The surface that the binder covered in this study was a patch of β-strands and neighbouring loops, with exposed aromatic and aliphatic side chains bordered by several acidic ones. It belonged to a HicB-like antitoxin domain-containing protein from Gammaproteobacteria. The binder, a helical miniprotein of 63 residues, met this surface mainly through its first helix, its third helix and its C-terminal tail.

Target sequence: MLYPVAIETGDAEYAYSVVFPDLPGCFSAGDTLEEALANAREAVEFYLEDLAEHEQVPPSAGSLSDWQKDEAYQGWAWAVIDIDLEPYLGGAVKKNVTLPKLLLKKIDNLVKQHPAYKDRSHFLQTAAFREIAQVKQQHPKTKDE

Starting binder sequence: SLRAEHLEQMGRLLRQLIKILKGVSEKMSFEEFKKFMEENGITDYTEEMAEKLYEYYEMRMKR

Every structure and every verdict on binding came from a computed prediction of the interface, not from measurement. Each round altered the best design so far, called the parent, and the variant was judged against it.

Round 1 tested Arg15→Asn in the binder's first helix. The arginine lay against target Trp67, Ala72 and Tyr73 and formed a salt bridge with target Asp70. The variant underperformed in silico. Asparagine still touched Ala72 and made a hydrogen bond to Tyr73, but it reached neither Trp67 nor Asp70, which suggested that it was too short to span this site.

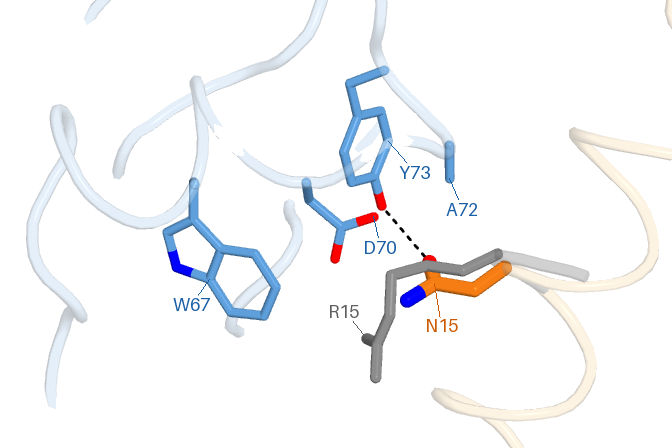
Arg15→Asn, with the old side chain in gray, the new one in orange, and target Trp67, Asp70, Ala72 and Tyr73 in blue. These views use one predicted model apiece and draw its polar contacts as dashes; the description keeps to bonds found in a majority of the models.

In round 2, Glu8→Arg reversed the charge of a first-helix residue that had no steady contact with the target. Predicted affinity was far lower, and the binder could no longer be placed with confidence. No lost contact explained this, although the glutamate may have helped to balance charge within an already basic helix.

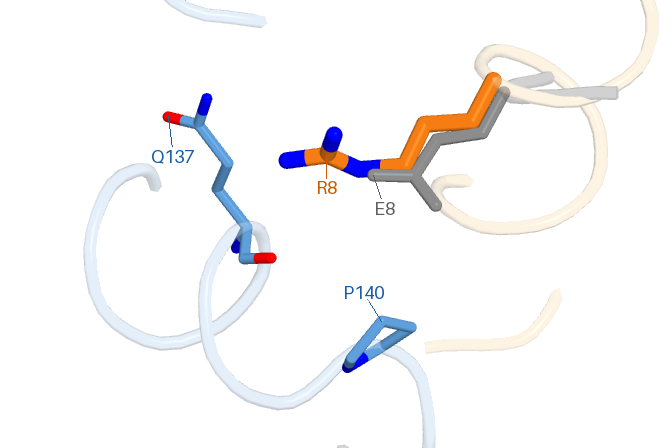
Glu8→Arg, laid onto the parent's pose near target Gln137 and Pro140.

Round 3 combined Glu8→Lys + Lys22→Asn. Binder Glu8 had no regular partner across the interface, while Lys22, in the loop after the first helix, only grazed target Glu71, Ala72 and Gln74. The pair came out far behind in the prediction, with no reliable binding geometry. A positive charge at position 8 was a plausible cause, given round 2, but the two substitutions could not be separated.

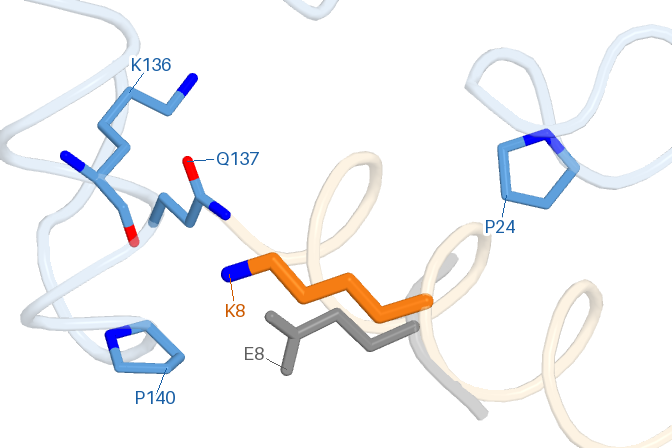
Glu8→Lys, superimposed on the parent's pose with target Pro24, Lys136, Gln137 and Pro140.

Round 4 changed the binder's C-terminal residue with Arg63→Val. The arginine hydrogen-bonded to the backbone of target Tyr14, rested on target Ala15 and paired with target Asp31. The substitution was predicted to be deleterious. Valine made no lasting contact, presumably because a short hydrocarbon side chain could replace neither the reach nor the charge of arginine.

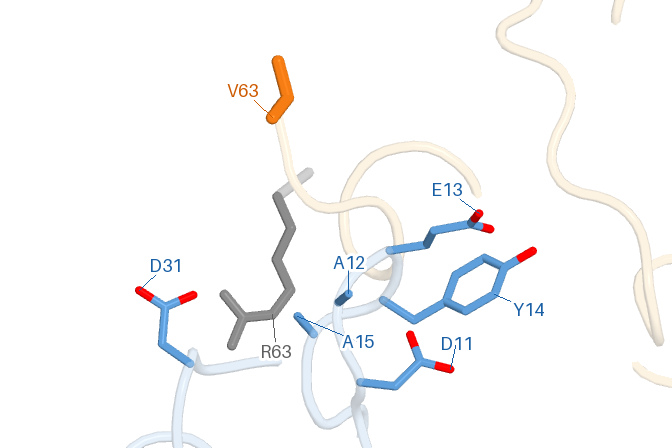
Arg63→Val beside the target loop from Asp11 to Ala15 and target Asp31.

Round 5 tried Arg63→Glu, again replacing the side chain that engaged target Tyr14, Ala15 and Asp31. This variant underperformed the parent by a wide margin in silico, and its position on the target was uncertain. A carboxylate here would probably be repelled by target Asp31 and the nearby Asp11 and Glu13, which would explain why it cost more than the uncharged valine.

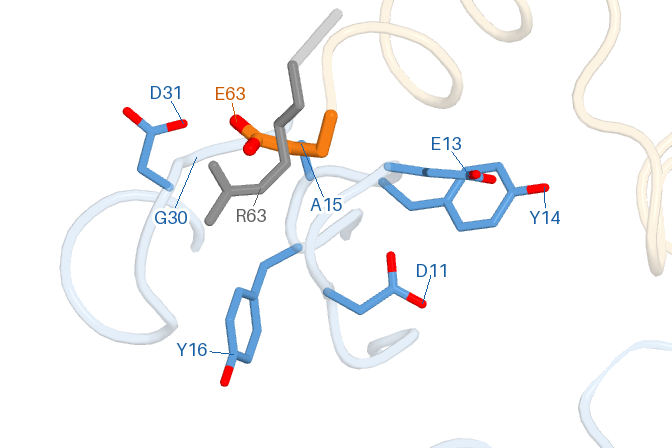
Arg63→Glu, laid onto the parent's pose among target residues including Asp11, Glu13, Tyr14, Ala15 and Asp31.

Round 6 introduced Arg15→Met, at the binder position that bridged to target Asp70 and leaned on Trp67, Ala72 and Tyr73. Predicted affinity was lower. Methionine retained only Tyr73, and binder Lys19 also lost its salt bridge to target Glu71. A long, flexible side chain was apparently not enough without a polar group for Asp70.

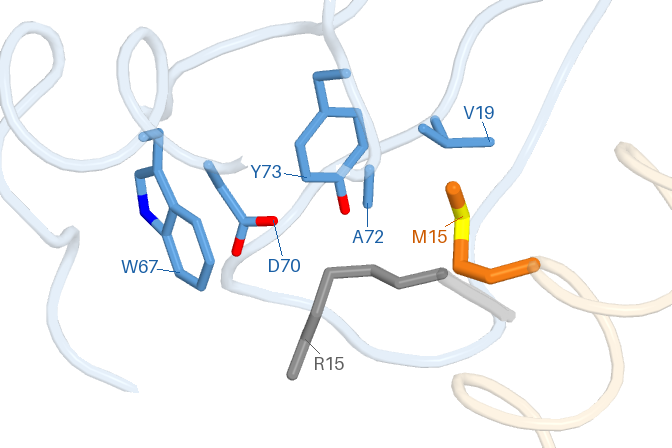
Arg15→Met with target Val19, Trp67, Asp70, Ala72 and Tyr73.

In round 7 the substitutions were Arg15→Gly + Tyr56→Phe. Binder Arg15 occupied the site around target Asp70, and Tyr56, in the third helix, covered the target strand residues Val19 and Phe27. The combination came out behind in the prediction. Phenylalanine preserved both contacts of the tyrosine, whereas glycine merely brushed target Ala72. The tail contacts also shifted, with binder Lys62 gaining partners as Arg63 lost some. Glycine, which has no side chain and tends to destabilize helices, was the likelier cause, but neither change was tested alone.

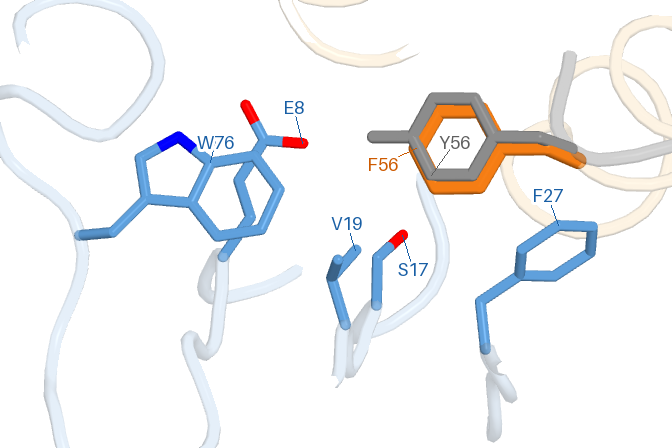
Tyr56→Phe with target Glu8, Ser17, Val19, Phe27 and Trp76.

Round 8 made the single substitution Tyr56→Lys, exchanging the ring that sat on target Val19 and Phe27. It was predicted to be damaging. Lysine reached both residues and added a hydrogen bond to target Ser17, but binder Glu55 lost touch with Phe27 and binder Met59 with target Ala29. A charged, flexible chain probably suited this nonpolar patch less well than the ring, despite the added bond.

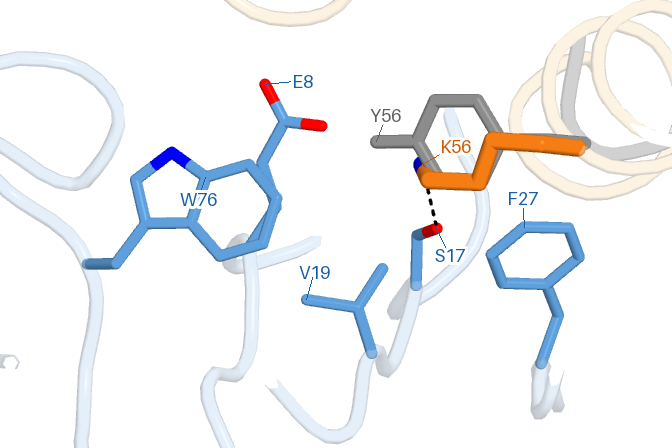
Tyr56→Lys facing target Glu8, Ser17, Val19, Phe27 and Trp76.

Round 9 paired Lys22→Arg + Met59→Arg. Binder Lys22 made only glancing contact with target Glu71, Ala72 and Gln74, while Met59, in the third helix, lay along target Phe27, Ser28 and Ala29. The variant outperformed the parent in silico, and both substitutions were carried forward.

Arg22 hydrogen-bonded to the backbone of target Glu71 and Ala72, a role suited to the several donors of a guanidinium group, whereas Arg59 only skimmed the surface. In the tail, binder Lys62 engaged target Asp11 and Glu13, while Arg63 gave up target Ala15 and Asp31. The new hydrogen bonds and the extra positive charge near an acidic surface may both have helped, but neither substitution could be credited alone.

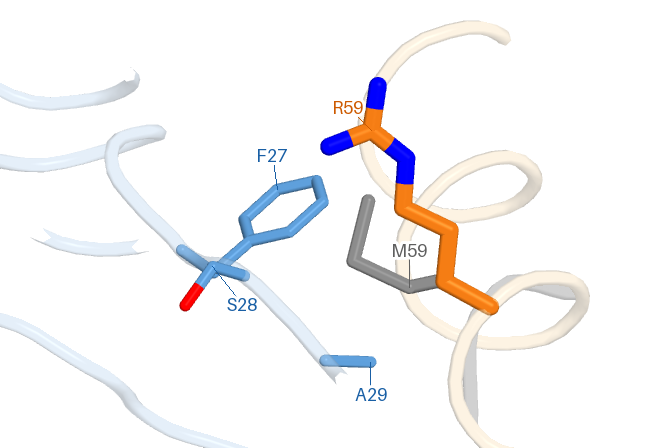
Met59→Arg alongside target Phe27, Ser28 and Ala29.

Round 10 applied Lys62→Glu to the new parent. This tail lysine hydrogen-bonded to the backbone of target Asp11, shared a main-chain hydrogen bond with target Glu13, and nestled against the stretch from Glu13 to Ala15. Predicted affinity was much lower, and no dependable model of the complex emerged. As at position 63, repulsion between the new carboxylate and the acidic target loop was the likely reason.

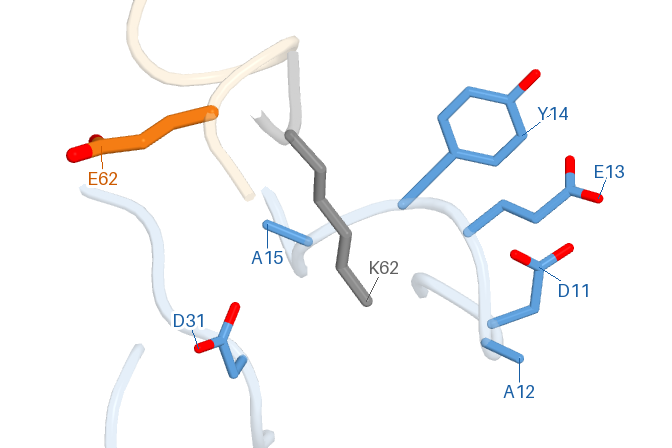
Lys62→Glu with target Asp11, Ala12, Glu13, Tyr14, Ala15 and Asp31.

In round 11, Leu7→Ser replaced a first-helix leucine that rested on target Pro24. The change was predicted to be strongly deleterious. Serine still touched Pro24, so the contacts alone did not account for the result. Its hydroxyl may have been poorly accommodated against the nonpolar proline ring, or its low helix propensity may have weakened the helix.

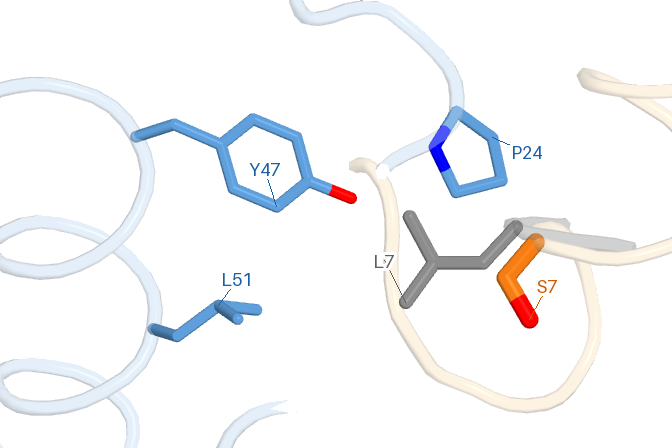
Leu7→Ser near target Pro24, Tyr47 and Leu51.

Round 12 examined Gly23→Lys, at a binder loop residue that lay just within reach of target Tyr14. In the prediction, the variant came out behind. Lysine found no steady partner. Although binder Arg22 gained a hydrogen bond to the backbone of target Gln74, binder Arg15 and Ile18 lost their contacts with target Trp67 and Tyr73, respectively. Glycine may have allowed a loop conformation that seated the first helix more favorably.

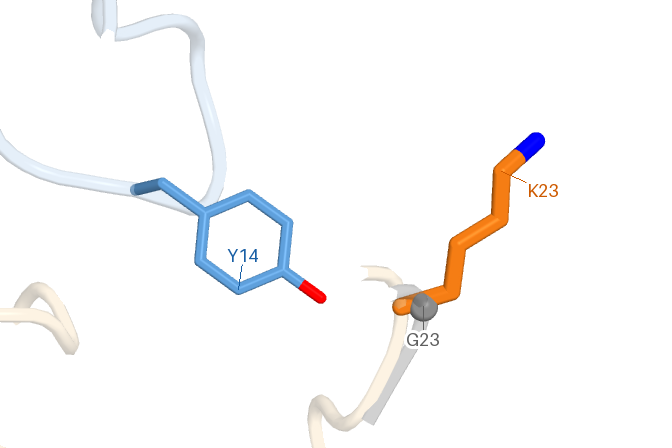
Gly23→Lys next to target Tyr14.

The substitution in round 13 was Arg60→Tyr, in the third helix. The arginine formed a salt bridge with target Glu8, lay against target Tyr14 and made a main-chain hydrogen bond with target Ala15. Tyrosine was predicted to be severely damaging, and the binder had no well-defined placement. A rigid, neutral ring could not reproduce the salt bridge, which had probably helped to anchor this end of the helix.

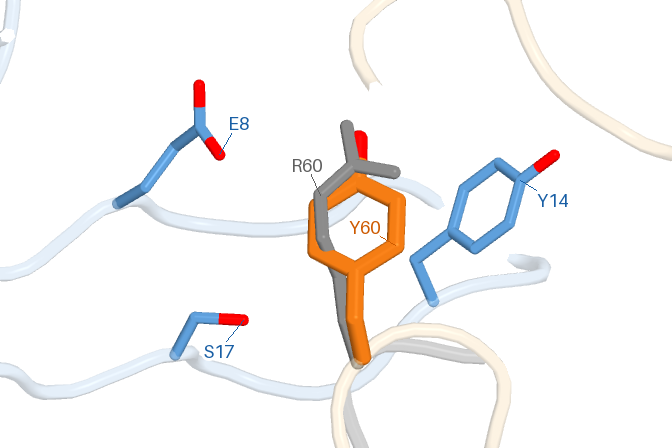
Arg60→Tyr with target Glu8, Tyr14 and Ser17.

Round 14 brought Lys52→Trp + Tyr56→Trp, one turn apart on the third helix. Binder Lys52 contacted target Gly25 and Phe27, and Tyr56 contacted target Val19 and Phe27. In silico, the double variant underperformed heavily. Trp56 kept both contacts and hydrogen-bonded to target Ser17, but Trp52 scarcely met the lysine's former partners. Two indole rings may have been too bulky for the helix to lie well against the strands, though the share of each was unknown.

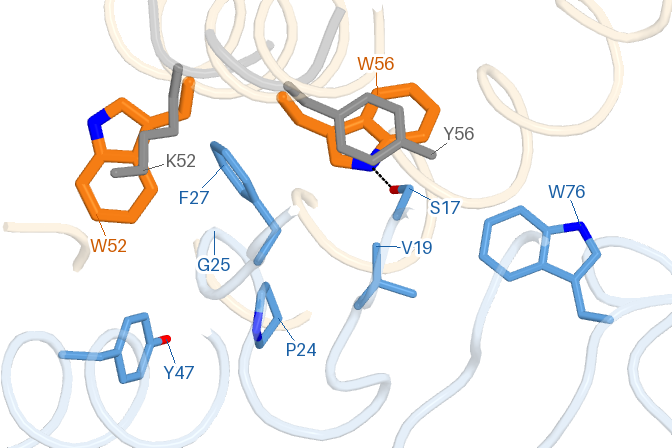
Lys52→Trp + Tyr56→Trp among target residues including Ser17, Val19, Gly25 and Phe27.

Round 15 tested Met10→Lys, at a first-helix position that covered target Pro24 and Gly25. Predicted affinity was lower than the parent's. Lysine kept only Gly25, and binder Arg15 and Tyr56 lost contact with target Trp67 and Val19, respectively, although binder Arg3 gained a hydrogen bond to target Gln56. The proline and glycine offered no countercharge, so they probably favored the nonpolar methionine.

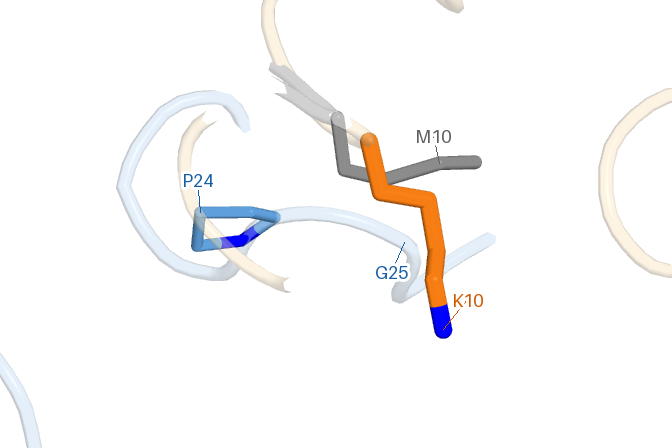
Met10→Lys beside target Pro24 and Gly25.

In round 16, Arg15→His again replaced the binder's partner for target Trp67, Asp70, Ala72 and Tyr73. The substitution was predicted to be neutral, and the parent kept its arginine. Histidine lost Trp67 but hydrogen-bonded to Asp70 and stayed against Ala72 and Tyr73. Asparagine, methionine and glycine had all failed to engage Asp70, so a polar bond to that carboxylate, backed by some packing, seemed to be what mattered here.

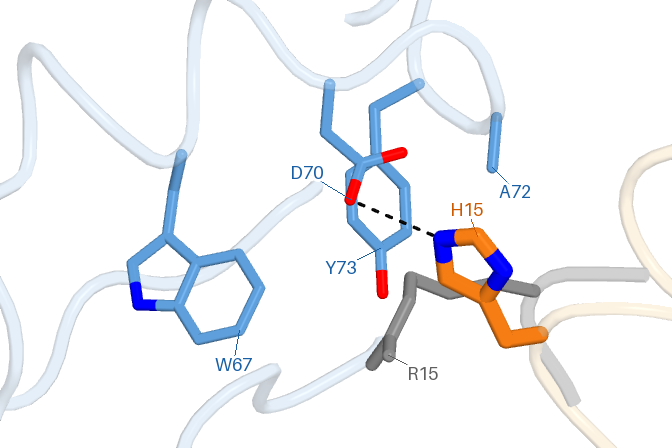
Arg15→His with target Trp67, Asp70, Ala72 and Tyr73.

Round 17 introduced Lys19→Ile in the first helix, where the parent's lysine lay against target Glu71 and Ala72. The variant came out ahead in the prediction and became the parent. Isoleucine touched the same residues. Elsewhere, binder Arg3 gained a hydrogen bond to target Gln56, and binder Tyr56 lost target Val19. These changes gave no clear explanation, but a compact nonpolar side chain may have covered the site with less cost in flexibility and desolvation.

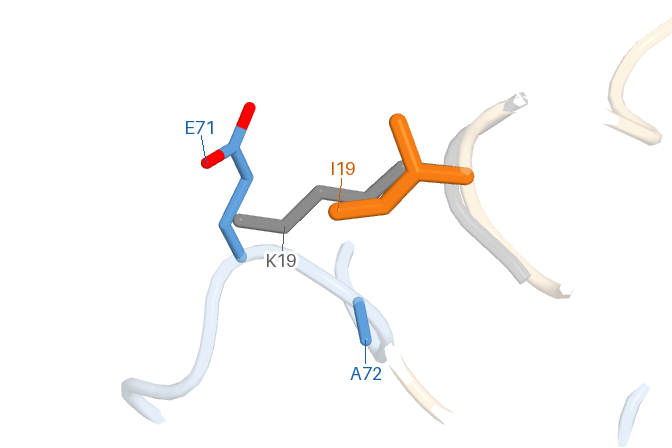
Lys19→Ile beside target Glu71 and Ala72.

Round 18 tried Leu7→Ala. In this parent, the leucine made only light contact with target Pro24, Tyr47, Leu51 and Gln56. Alanine was predicted to be tolerated, with no clear gain, and was not adopted. It settled against Pro24, as did binder Met10. Although the parents differed, the contrast with serine suggested that nonpolar character or helix propensity mattered more than size at this position.

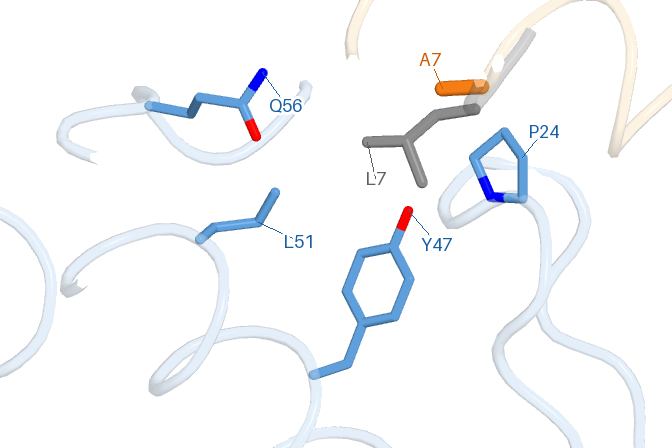
Leu7→Ala near target Pro24, Tyr47, Leu51 and Gln56.

In round 19, Gln16→Glu altered a first-helix residue with no persistent target contact. Predicted affinity was essentially unchanged, and the parent was retained. Glutamate likewise stayed clear of the target, which probably explained the indifference. Binder Arg3 lost its contacts with target Asp50, His54 and Gln56, while binder Met10 and Lys52 picked up target Pro24 and Gly25, respectively.

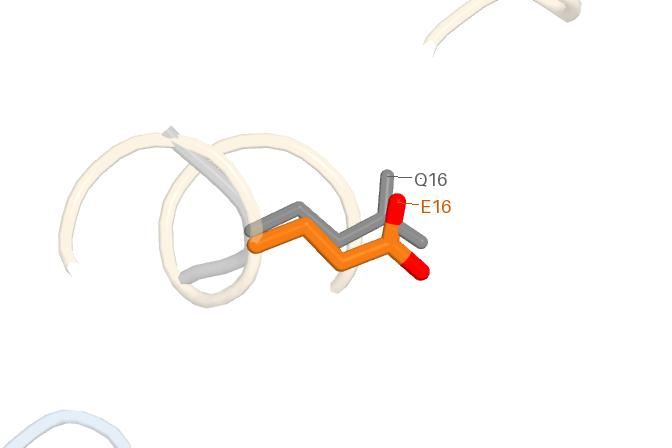
Gln16→Glu, with no target residue close enough to be drawn.

The best design overall was the variant from round 17, carrying Lys19→Ile + Lys22→Arg + Met59→Arg. It far outperformed the starting binder in silico, and its interface was modelled with confidence.

Final binder sequence: SLRAEHLEQMGRLLRQLIIILRGVSEKMSFEEFKKFMEENGITDYTEEMAEKLYEYYERRMKR

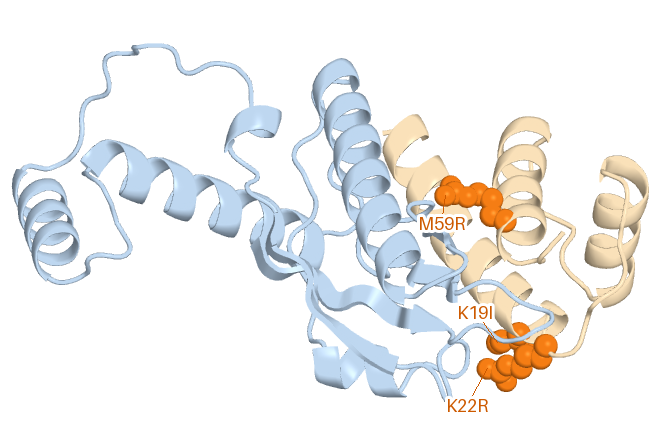
The whole final complex, with the target in pale blue, the binder in pale orange and the side chains that differ from the start as orange spheres.

Taken together, the predictions favored a binder with snug central packing and basic residues facing the target's acidic borders. At one border, binder position 15 needed a side chain able to bond with target Asp70 while lying on Ala72 and Tyr73, as arginine and histidine did. Beside it, the preferred design placed nonpolar Ile18 on target Ala72 and Trp76, and Ile19 on target Glu71 and Ala72, whose backbone accepted hydrogen bonds from binder Arg22. At the other border, the predictions favored binder Arg60 paired with target Glu8, and a basic tail in which Lys62 followed the target loop from Asp11 to Tyr14. Binder Val24 and Met61 also held that tyrosine.

In the centre, binder Leu14 covered target Val19, and binder Lys52, Glu55 and Tyr56 gathered around target Phe27, with tyrosine preferred to lysine at position 56. Near target Pro24, the models favored nonpolar, helix-forming residues: methionine at binder position 10 and leucine or alanine at 7. The changes they disfavored most were an acid at binder position 62 or 63, arginine at 8, serine at 7, tyrosine at 60 and paired tryptophans at 52 and 56. Lysine in place of binder Gly23 was also disfavored, so here, as at position 8, having little contact with the target did not make a residue free to change.